# Shaping an antibody against a HEPN domain protein

The binder covers a patch of short strands and an acidic loop, flanked by helix ends and the C-terminal tail, on a HEPN domain-containing protein from Flavobacteriaceae. All structures and binding outcomes here are computational estimates, not measurements.

Target: MKPKTHSEHNYEVCEFLLSDGRFYDWVVTTAFYSALHLVQEEIFPFSDDEAFTYSSFEQYFSKQLKEGTKISKHQSTIKLVEQRIKGAGNLYRSLHDMCRTCRYRNYHVSPKKAKVAKSYLDKIRELVDSNVG

Starting antibody Fv: VH: EVKLQQSGAELVKPGASVKLSCTASGFTFTYGYAHWVKQRPGQGLEWIGRIDLGDREAKYDPKFQGKATITVDMYSNIAYLRLTSLTSEDTAVYYCGRDVSFKGIGLWGAGTTVTVSS VL: DIELTQSPSSVPVTLGESVSISCRSSTSFRYSDSPPPLYWFLQRPGQSPQLLIYYVSYRFSGVSDRFSGSGSGTDFTLRISRVEAGDFGVYYCLQRIPSLYTFGSGTKLEIK

Structure prediction before any mutation:
């Protein structure tokens, strides 16, 4: 039996909380963290065309700053997610933004919004599963 | 099931050409790389080249320049290896492989045997 | 031309033993502060190659933790702990130098 990944752990919590129906803000939060760990595990490590190997979003962004990037770390991360998991960039952005809103602005989350967050997570999981090679 | 389906064995005469195919099954060629690898009987692996599925640009080992041509049909999900001016040195098994993000060739076809015999 | 030389060319091993296989590149990788694109493959008799290790030391999905990779500069090692029957075959290293790839000469792991 292999240990569960952080993504799998958050996915199970997300499903439990959605079915429980009392903590929809945490459905959104666990959906985002499941997606975050999933994309990190799928993307990193990777090497670029010049054969430099990146181990994290932080290292990737740090090197882009040294090369003169003008976009934020958040936007750099979304761009990389889209480049490495085609179709996932906007889904990831939406989950990130939903999570920040419910953590730092308003924890009252409708069942409908929680289901949307879960559906974005499920779509990212499908994209990762098809990203074989 | 996700796999690379390779075309069947070829028996060809010296001087001829052959075109081998490698079909994506259970997924589509949308991005990444398709590689071709040669293995002569009883010998090691030789990298022939790869094609970038995004821009269809192929790169080759210098010793296969002029011998091998790699193409892809994105509509049919088939990568091709064309070998020309065949000699006995071209008798080998030819593998196709898929690499998504330079993490290595993680998905391999079963290989196509080419036999060059007079 | 870039060459990858593997040693030994053949190594007889008893089941349950541990073994190390060496890969040496004729060219140093460009960056000392990141793991280079060096890969390890196993080809069992009559089968296609399968990816074991990428970027020196990262195991590919589904690969047993009995396999470990290490190395730097021009010298790289694949270690196989507690050799099992399914581990016999030929091991290849592969190097990427930006757009070109070179396979190592191969190391045959065989029953003693």
């Amino acid at each position: 039996m292999k240990p569960k990944t952080h993504s799998e752990h958050n996915y199970e919590v997300c499903e439990f909380l959605l079915s429980d129906g009392r903590f929809y803000d945490w459905v959104v939060t666990t959906a985002f963290y499941s997606a975050l760990h999933l994309v990190q595990e799928e993307i990193f490590p990777f090497s670029d065309d010049e054969a430099f190997t990146y181990s994290s979003f932080e290292q990737y962004f740090s090197k882009q700053l040294k090369e003169g990037t003008k976009i934020s770390k958040h936007q750099s991360t979304i761009k990389l997610v889209e480049q490495r998991i085609k179709g996932a960039g906007n889904l990831y952005r939406s989950l990130h933004d939903m999570c920040r809103t419910c953590r730092y602005r308003n924890y009252h989350v409708s069942p409908k919004k929680a289901k949307v967050a879960k559906s974005y997570l499920d779509k990212i999981r499908e994209l990762v599963d098809s990203n074989v090679g | 099931e996700v796999k690379l389906q390779q075309s069947g064995a070829e028996l060809v005469k010296p001087g001829a050409s052959v075109k081998l195919s490698c079909t994506a099954s259970g997924f589509t060629f949308t991005y990444g790389y398709a590689h071709w690898v040669k293995q002569r009987p009883g010998q090691g692996l030789e990298w022939i080249g790869r094609i970038d599925l995004g821009d269809r640009e192929a790169k080759y080992d210098p010793k296969f320049q002029g011998k091998a041509t790699i193409t892809v049909d994105m509509y049919s999900n088939i990568a091709y290896l064309r070998l020309t001016s065949l000699t006995s040195e071209d008798t080998a098994v030819y593998y196709c492989g898929r690499d998504v993000s330079f993490k290595g060739i993680g998905l391999w076809g079963a290989g196509t045997t080419v036999t060059v015999s007079s | 031309d870039i060459e990858l030389t593997q040693s030994p060319s053949s190594v007889p091993v008893t089941l349950g033993e541990s073994v190390s296989i060496s890969c040496r590149s004729s060219t140093s990788f460009r960056y000392s502060d990141s793991p280079p694109p060096l890969y390890w493959f196993l080809q069992r008799p009559g089968q296609s190659p399968q990816l074991l290790i990428y970027y020196v030391s990262y195991r590919f999905s589904g690969v047993s933790d009995r396999f470990s990779g290490s190395g730097s500069g021009t010298d790289f090692t694949l270690r196989i702990s507690r050799v099992e029957a399914g581990d016999f075959g030929v091991y290849y290293c592969l190097q990427r130098i930006p757009s070109l790839y070179t396979f190592g000469s191969g190391t045959k792991l065989e029953i003693k």

H: and L: mark the binder's heavy and light chains, each numbered sequentially; residues without a prefix belong to the target. Each design mutates the incumbent, the best binder so far, and replaces it only if predicted to be better.

## Design 1

Problem: H:G104 grazes G133, and L:Y31 in CDR-L1 rests on A51 and F52. Is a variant with G to D at position H:104 and Y to I at L:31 predicted to bind better?

Solution: No, it is predicted to be far worse, with no reliable pose. Losing the aromatic ring beside F52 may matter, but the added acid could also be responsible.

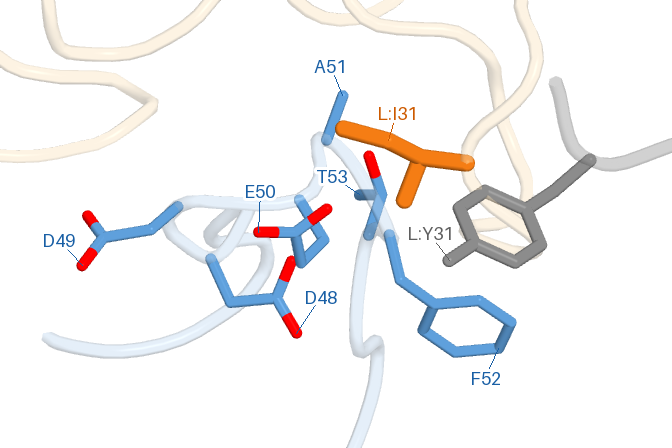
Y to I at L:31 is overlaid on the earlier pose near D48 to T53, with old side chains gray, new ones orange and target residues blue throughout. Each close-up shows one of several predicted models, with close polar atoms joined by dashes; some don't hold up in repeat predictions, and the text doesn't count them.

## Design 2

Problem: L:Y55 in CDR-L2 lies against P45, F46, S47 and T53 and hydrogen-bonds to S47. If the incumbent acquires Y to V at position L:55, which way does binding move?

Solution: Upward, most likely, and this becomes the incumbent. Valine keeps only the packing on P45 and T53, while H:V100 gains N131 and H:L107 gains V132. The smaller side chain may let the binder settle closer to the tail.

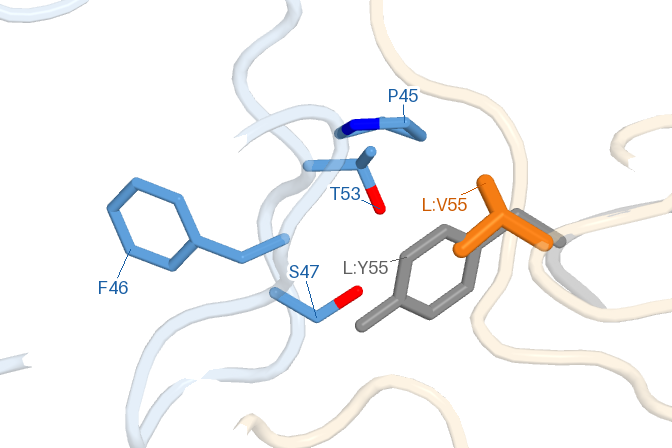
Y to V at L:55 is shown with P45, F46, S47 and T53.

## Design 3

Problem: H:V100 in CDR-H3 packs against N131, V132 and G133. Would V to S at position H:100 improve the binder?

Solution: Probably not; it looks unchanged. Serine touches only G133, adding a backbone hydrogen bond, while H:Y33 and H:R50 engage D49. These polar gains may offset the lost packing.

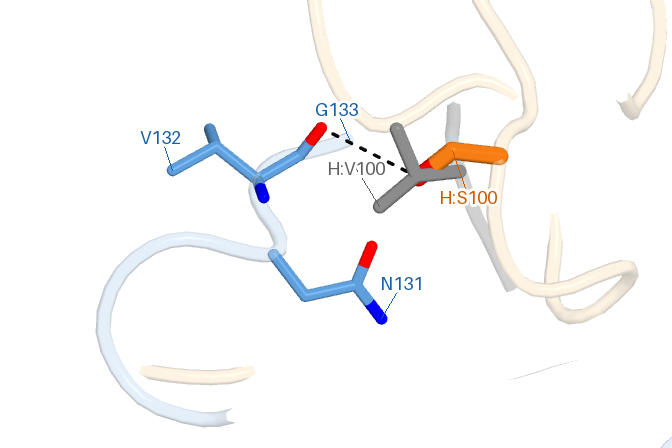
V to S at H:100 is shown with N131, V132 and G133.

## Design 4

Problem: H:V100 covers the tail, and framework residue L:Y54 sits on P45. Do V to I at position H:100 and Y to R at L:54 strengthen binding?

Solution: No, predicted binding stays about the same. Isoleucine keeps valine's partners, and arginine both packs against P45 and hydrogen-bonds to its backbone. H:S101 gains R84, but L:P35 loses its backbone bond to T53, so the changes may cancel.

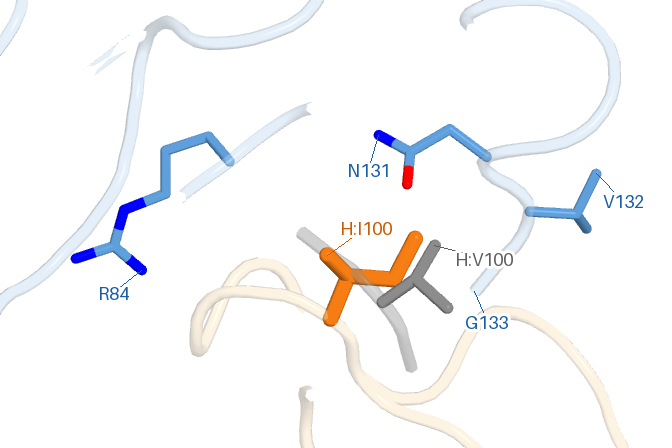
V to I at H:100 is shown with R84, N131, V132 and G133.

## Design 5

Problem: H:Y31 in CDR-H1 contacts K86 and N131, hydrogen-bonding to the latter. With Y to K at position H:31, would the complex be more or less stable?

Solution: About equally stable, by prediction. Lysine merely brushes Q83, and several tail contacts disappear as H:Y33 bonds to D49. The tyrosine's contacts appear replaceable.

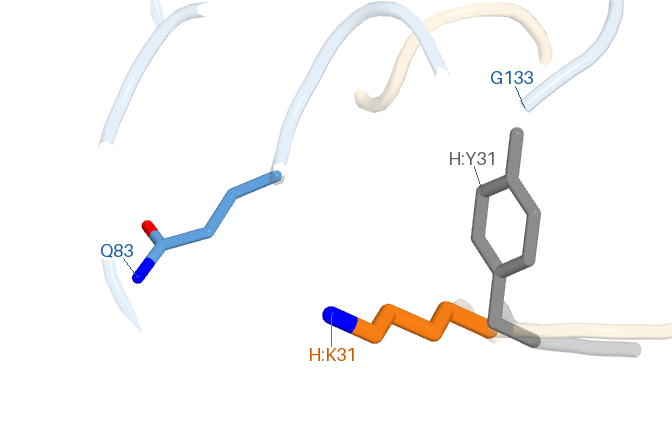
Y to K at H:31 is shown near Q83 and G133, with the old binder overlaid on the new pose.

## Design 6

Problem: In CDR-H3, H:G106 skims G133 and H:L107 leans on V132. Which binds more strongly, the incumbent or a variant with G to Q at position H:106 and L to N at H:107?

Solution: Neither; they look equivalent in the prediction. Both new residues lack lasting target contact, and H:V2 and H:R98 release V132. This part of the tail interface seems to contribute little.

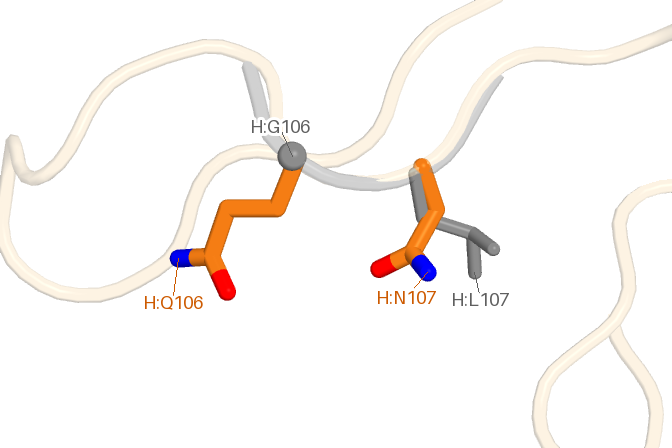
G to Q at H:106 and L to N at H:107 are shown with the old binder overlaid and no target residue close enough to draw.

## Design 7

Problem: L:Y58 in CDR-L2 packs against P45. Is the variant with Y to R at position L:58 predicted to bind better?

Solution: No, it is predicted to be worse. Arginine still touches P45, so the contacts alone do not explain the loss. A flat aromatic ring may suit proline better than a flexible, charged chain.

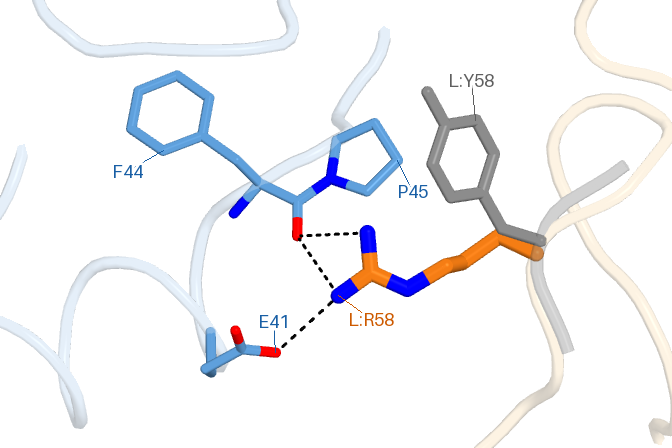
Y to R at L:58 is shown with E41, F44 and P45.

## Design 8

Problem: H:G106 hovers beside G133, and L:Y31 covers A51 and F52. If the incumbent acquires G to H at position H:106 and Y to R at L:31, where does binding go?

Solution: Sharply downward, most likely, and no dependable pose emerges. As in design 1, a large loss accompanies removal of the L:31 ring. That suggests the ring matters, although neither design isolates it.

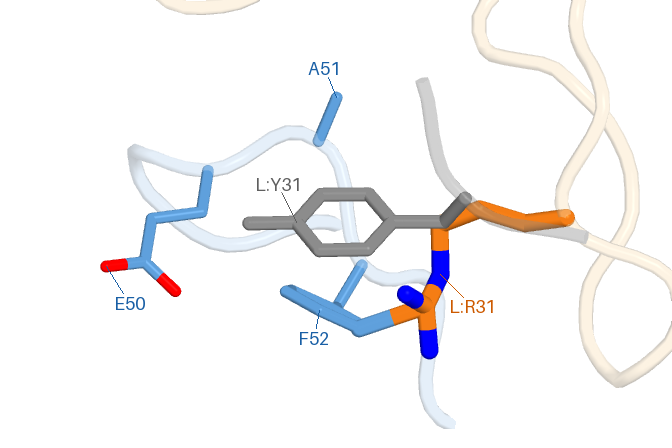
Y to R at L:31 is shown with E50, A51 and F52.

## Design 9

Problem: H:G32 has no lasting target contact, while L:S34 touches F52 and hydrogen-bonds to the T53 backbone. Would G to L at position H:32 and S to G at L:34 improve the binder?

Solution: Probably not; it looks worse. Leucine reaches G133, but H:V100 loses N131 and G133, and the glycine disengages. Either crowding at the tail or a looser CDR-L1 could outweigh new bonds to D49.

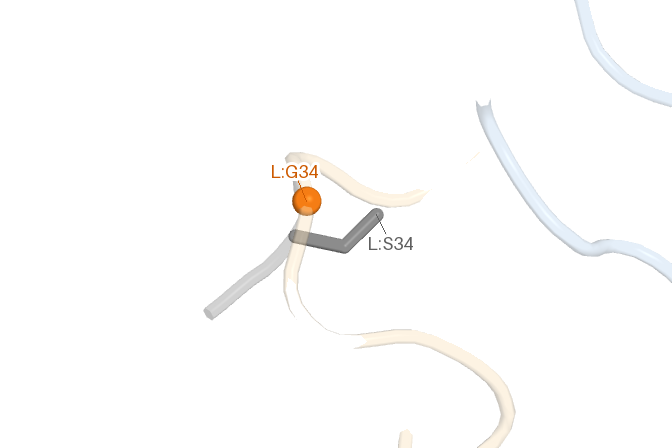
S to G at L:34 is shown with the old binder overlaid and no target residue close enough to draw.

## Design 10

Problem: L:Y31 lies over A51 and F52. Does Y to F at position L:31 strengthen binding?

Solution: No, modelled binding stays about level. Phenylalanine packs against E50 and F52. The hydroxyl appears dispensable, which fits the idea that the ring does the work.

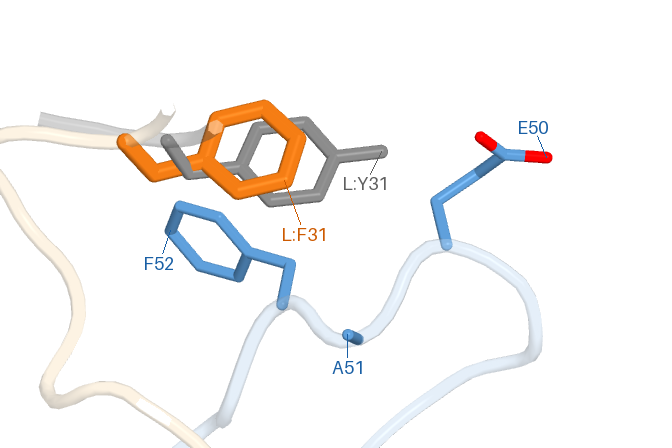
Y to F at L:31 is shown with E50, A51 and F52.

## Design 11

Problem: L:P35 in CDR-L1 packs against T53 and bonds to it through the backbone. Would P to R at position L:35 make the complex more or less stable?

Solution: Less stable, by prediction. The backbone bond survives but the packing goes, and a new salt bridge from L:R96 to D49 does not compensate. A long, charged side chain may fit poorly here.

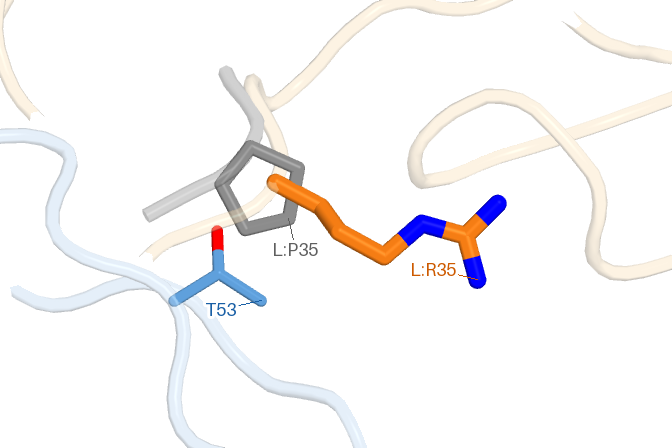
P to R at L:35 is shown with T53.

## Design 12

Problem: H:F102 in CDR-H3 only grazes S47, D49 and R84. Which binds more strongly, the incumbent or a variant with F to R at position H:102?

Solution: The variant is predicted to be stronger and becomes the incumbent. Arginine packs against F46 and R84 and forms a salt bridge with D49, while H:Y33 bonds to D49 and H:S101 to G133. Its reach and charge plausibly suit the acidic loop, despite the like charge of nearby R84.

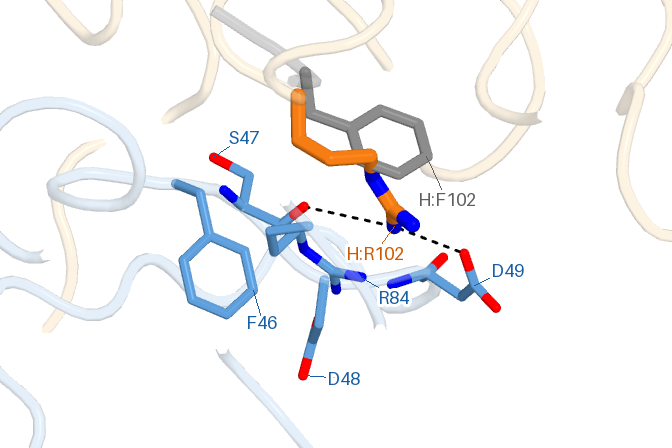
F to R at H:102 is shown with F46, S47, D48, D49 and R84.

## Design 13

Problem: L:F29 in CDR-L1 rests on A51. Is the variant with F to Y at position L:29 predicted to bind better?

Solution: No, it is predicted to be comparable. Tyrosine keeps the packing and adds a hydrogen bond to the A51 backbone. That bond may only repay the cost of displacing water.

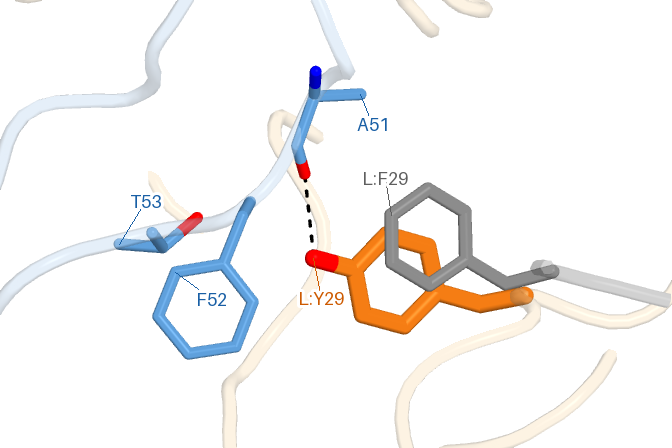
F to Y at L:29 is shown with A51, F52 and T53.

## Design 14

Problem: H:G104 brushes G133, and L:P35 holds T53 by packing and a backbone bond. If the incumbent acquires G to F at position H:104 and P to L at L:35, which way does binding move?

Solution: Upward, most likely, and both mutations carry forward. Phenylalanine still only brushes G133, and leucine keeps just the backbone bond, so local contacts do not explain the gain. A wider rearrangement may: H:R50 takes over the D49 salt bridge, H:R102 pairs backbones with S47, and H:F27 reaches V132.

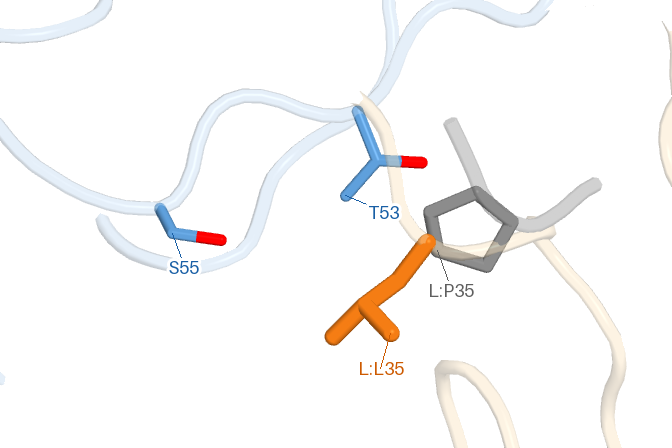
P to L at L:35 is shown with T53 and S55.

## Design 15

Problem: L:S34 contacts F52 and the T53 backbone, while L:S99 in CDR-L3 hydrogen-bonds to D49 through both backbone and side chain. Would S to G at position L:34 and S to A at L:99 improve the binder?

Solution: Probably not; it looks far worse, with no trustworthy pose. Removing both hydroxyls may loosen the hold on the loop and strand together. Design 9 also implicates glycine at L:34, though again alongside another mutation.

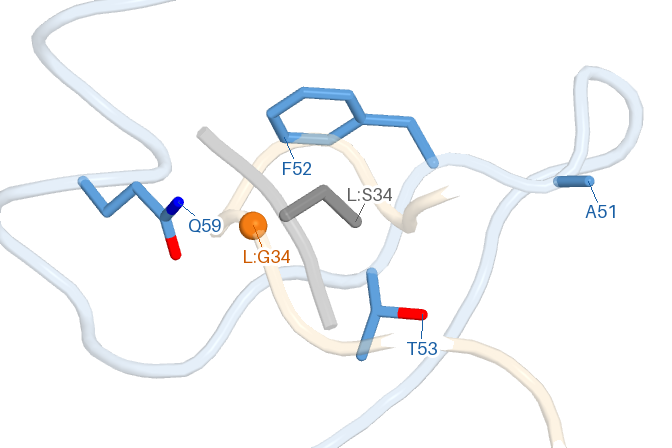
S to G at L:34 is overlaid on the earlier pose near A51, F52, T53 and Q59.

## Design 16

Problem: H:Y31 touches K86 and hydrogen-bonds to N131, while L:F29 now only skims A51. Do Y to I at position H:31 and F to Y at L:29 strengthen binding?

Solution: Yes, predicted binding strengthens, and this becomes the incumbent. Isoleucine packs against R84, perhaps along its nonpolar stem, and tyrosine bonds to the A51 backbone. The L:29 mutation alone looks neutral in design 13, which hints at isoleucine, but the incumbent has since changed.

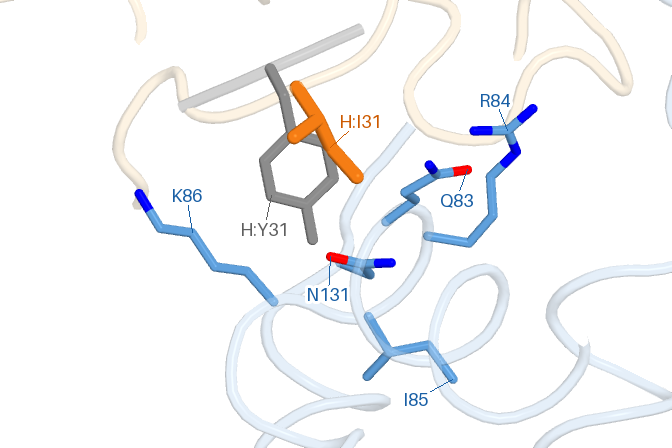
Y to I at H:31 is shown with Q83, R84, I85, K86 and N131.

## Design 17

Problem: H:Y33 in CDR-H1 hydrogen-bonds to D49. With Y to L at position H:33, would the complex be more or less stable?

Solution: Less stable, by prediction. Leucine makes no sustained target contact and has no hydroxyl to offer the carboxylate, which probably accounts for the loss.

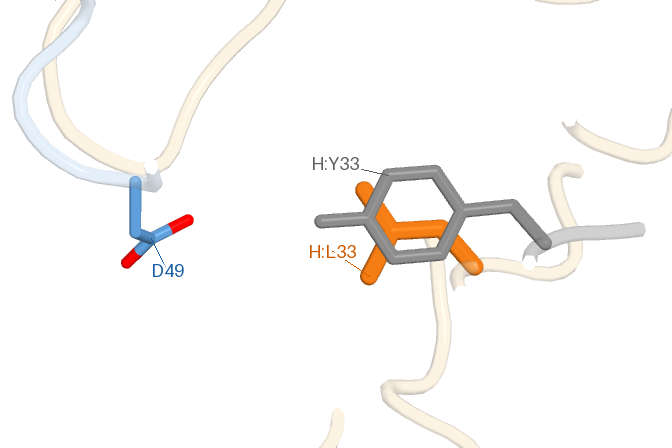
Y to L at H:33 is shown with D49.

## What this target favors

Design 16 is best overall, with a confidently modelled interface and predicted binding far better than the start. It carries H:I31, H:R102, H:F104, L:Y29, L:L35 and L:V55.

Final sequence: VH: EVKLQQSGAELVKPGASVKLSCTASGFTFTIGYAHWVKQRPGQGLEWIGRIDLGDREAKYDPKFQGKATITVDMYSNIAYLRLTSLTSEDTAVYYCGRDVSRKFIGLWGAGTTVTVSS VL: DIELTQSPSSVPVTLGESVSISCRSSTSYRYSDSLPPLYWFLQRPGQSPQLLIYVVSYRFSGVSDRFSGSGSGTDFTLRISRVEAGDFGVYYCLQRIPSLYTFGSGTKLEIK

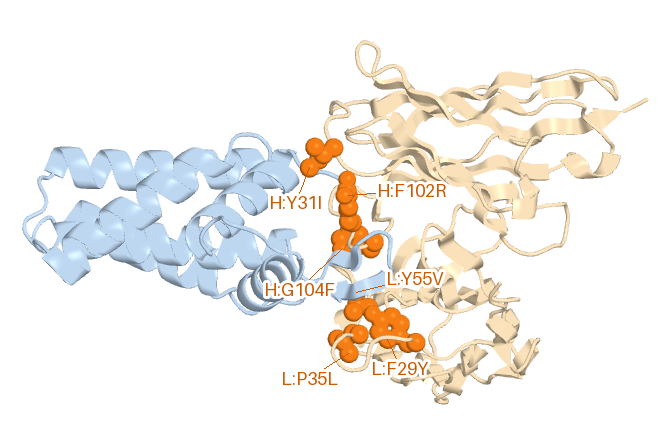
The final complex shows the target in pale blue, the binder in pale orange and the changed side chains as orange spheres.

The predictions favor hydrogen-bond donors and positive charges around the acidic loop. H:Y33, H:R50, L:R96 and L:S99 converge on D49, with H:R102 nearby against F46 and S47. Along A51 to T53, they favor an aromatic ring at L:31 and serine at L:34, though the evidence comes largely from paired mutations. P45 appears best served by compact valine at L:55 and tyrosine at L:58. Packing on the tail is more forgiving.

The predictions argue against arginine at L:35 or L:58 and leucine at H:33, and less directly against glycine at L:34 or a nonaromatic residue at L:31. Positive charge appears useful near the acidic loop, and an extra hydrogen bond alone need not improve predicted binding.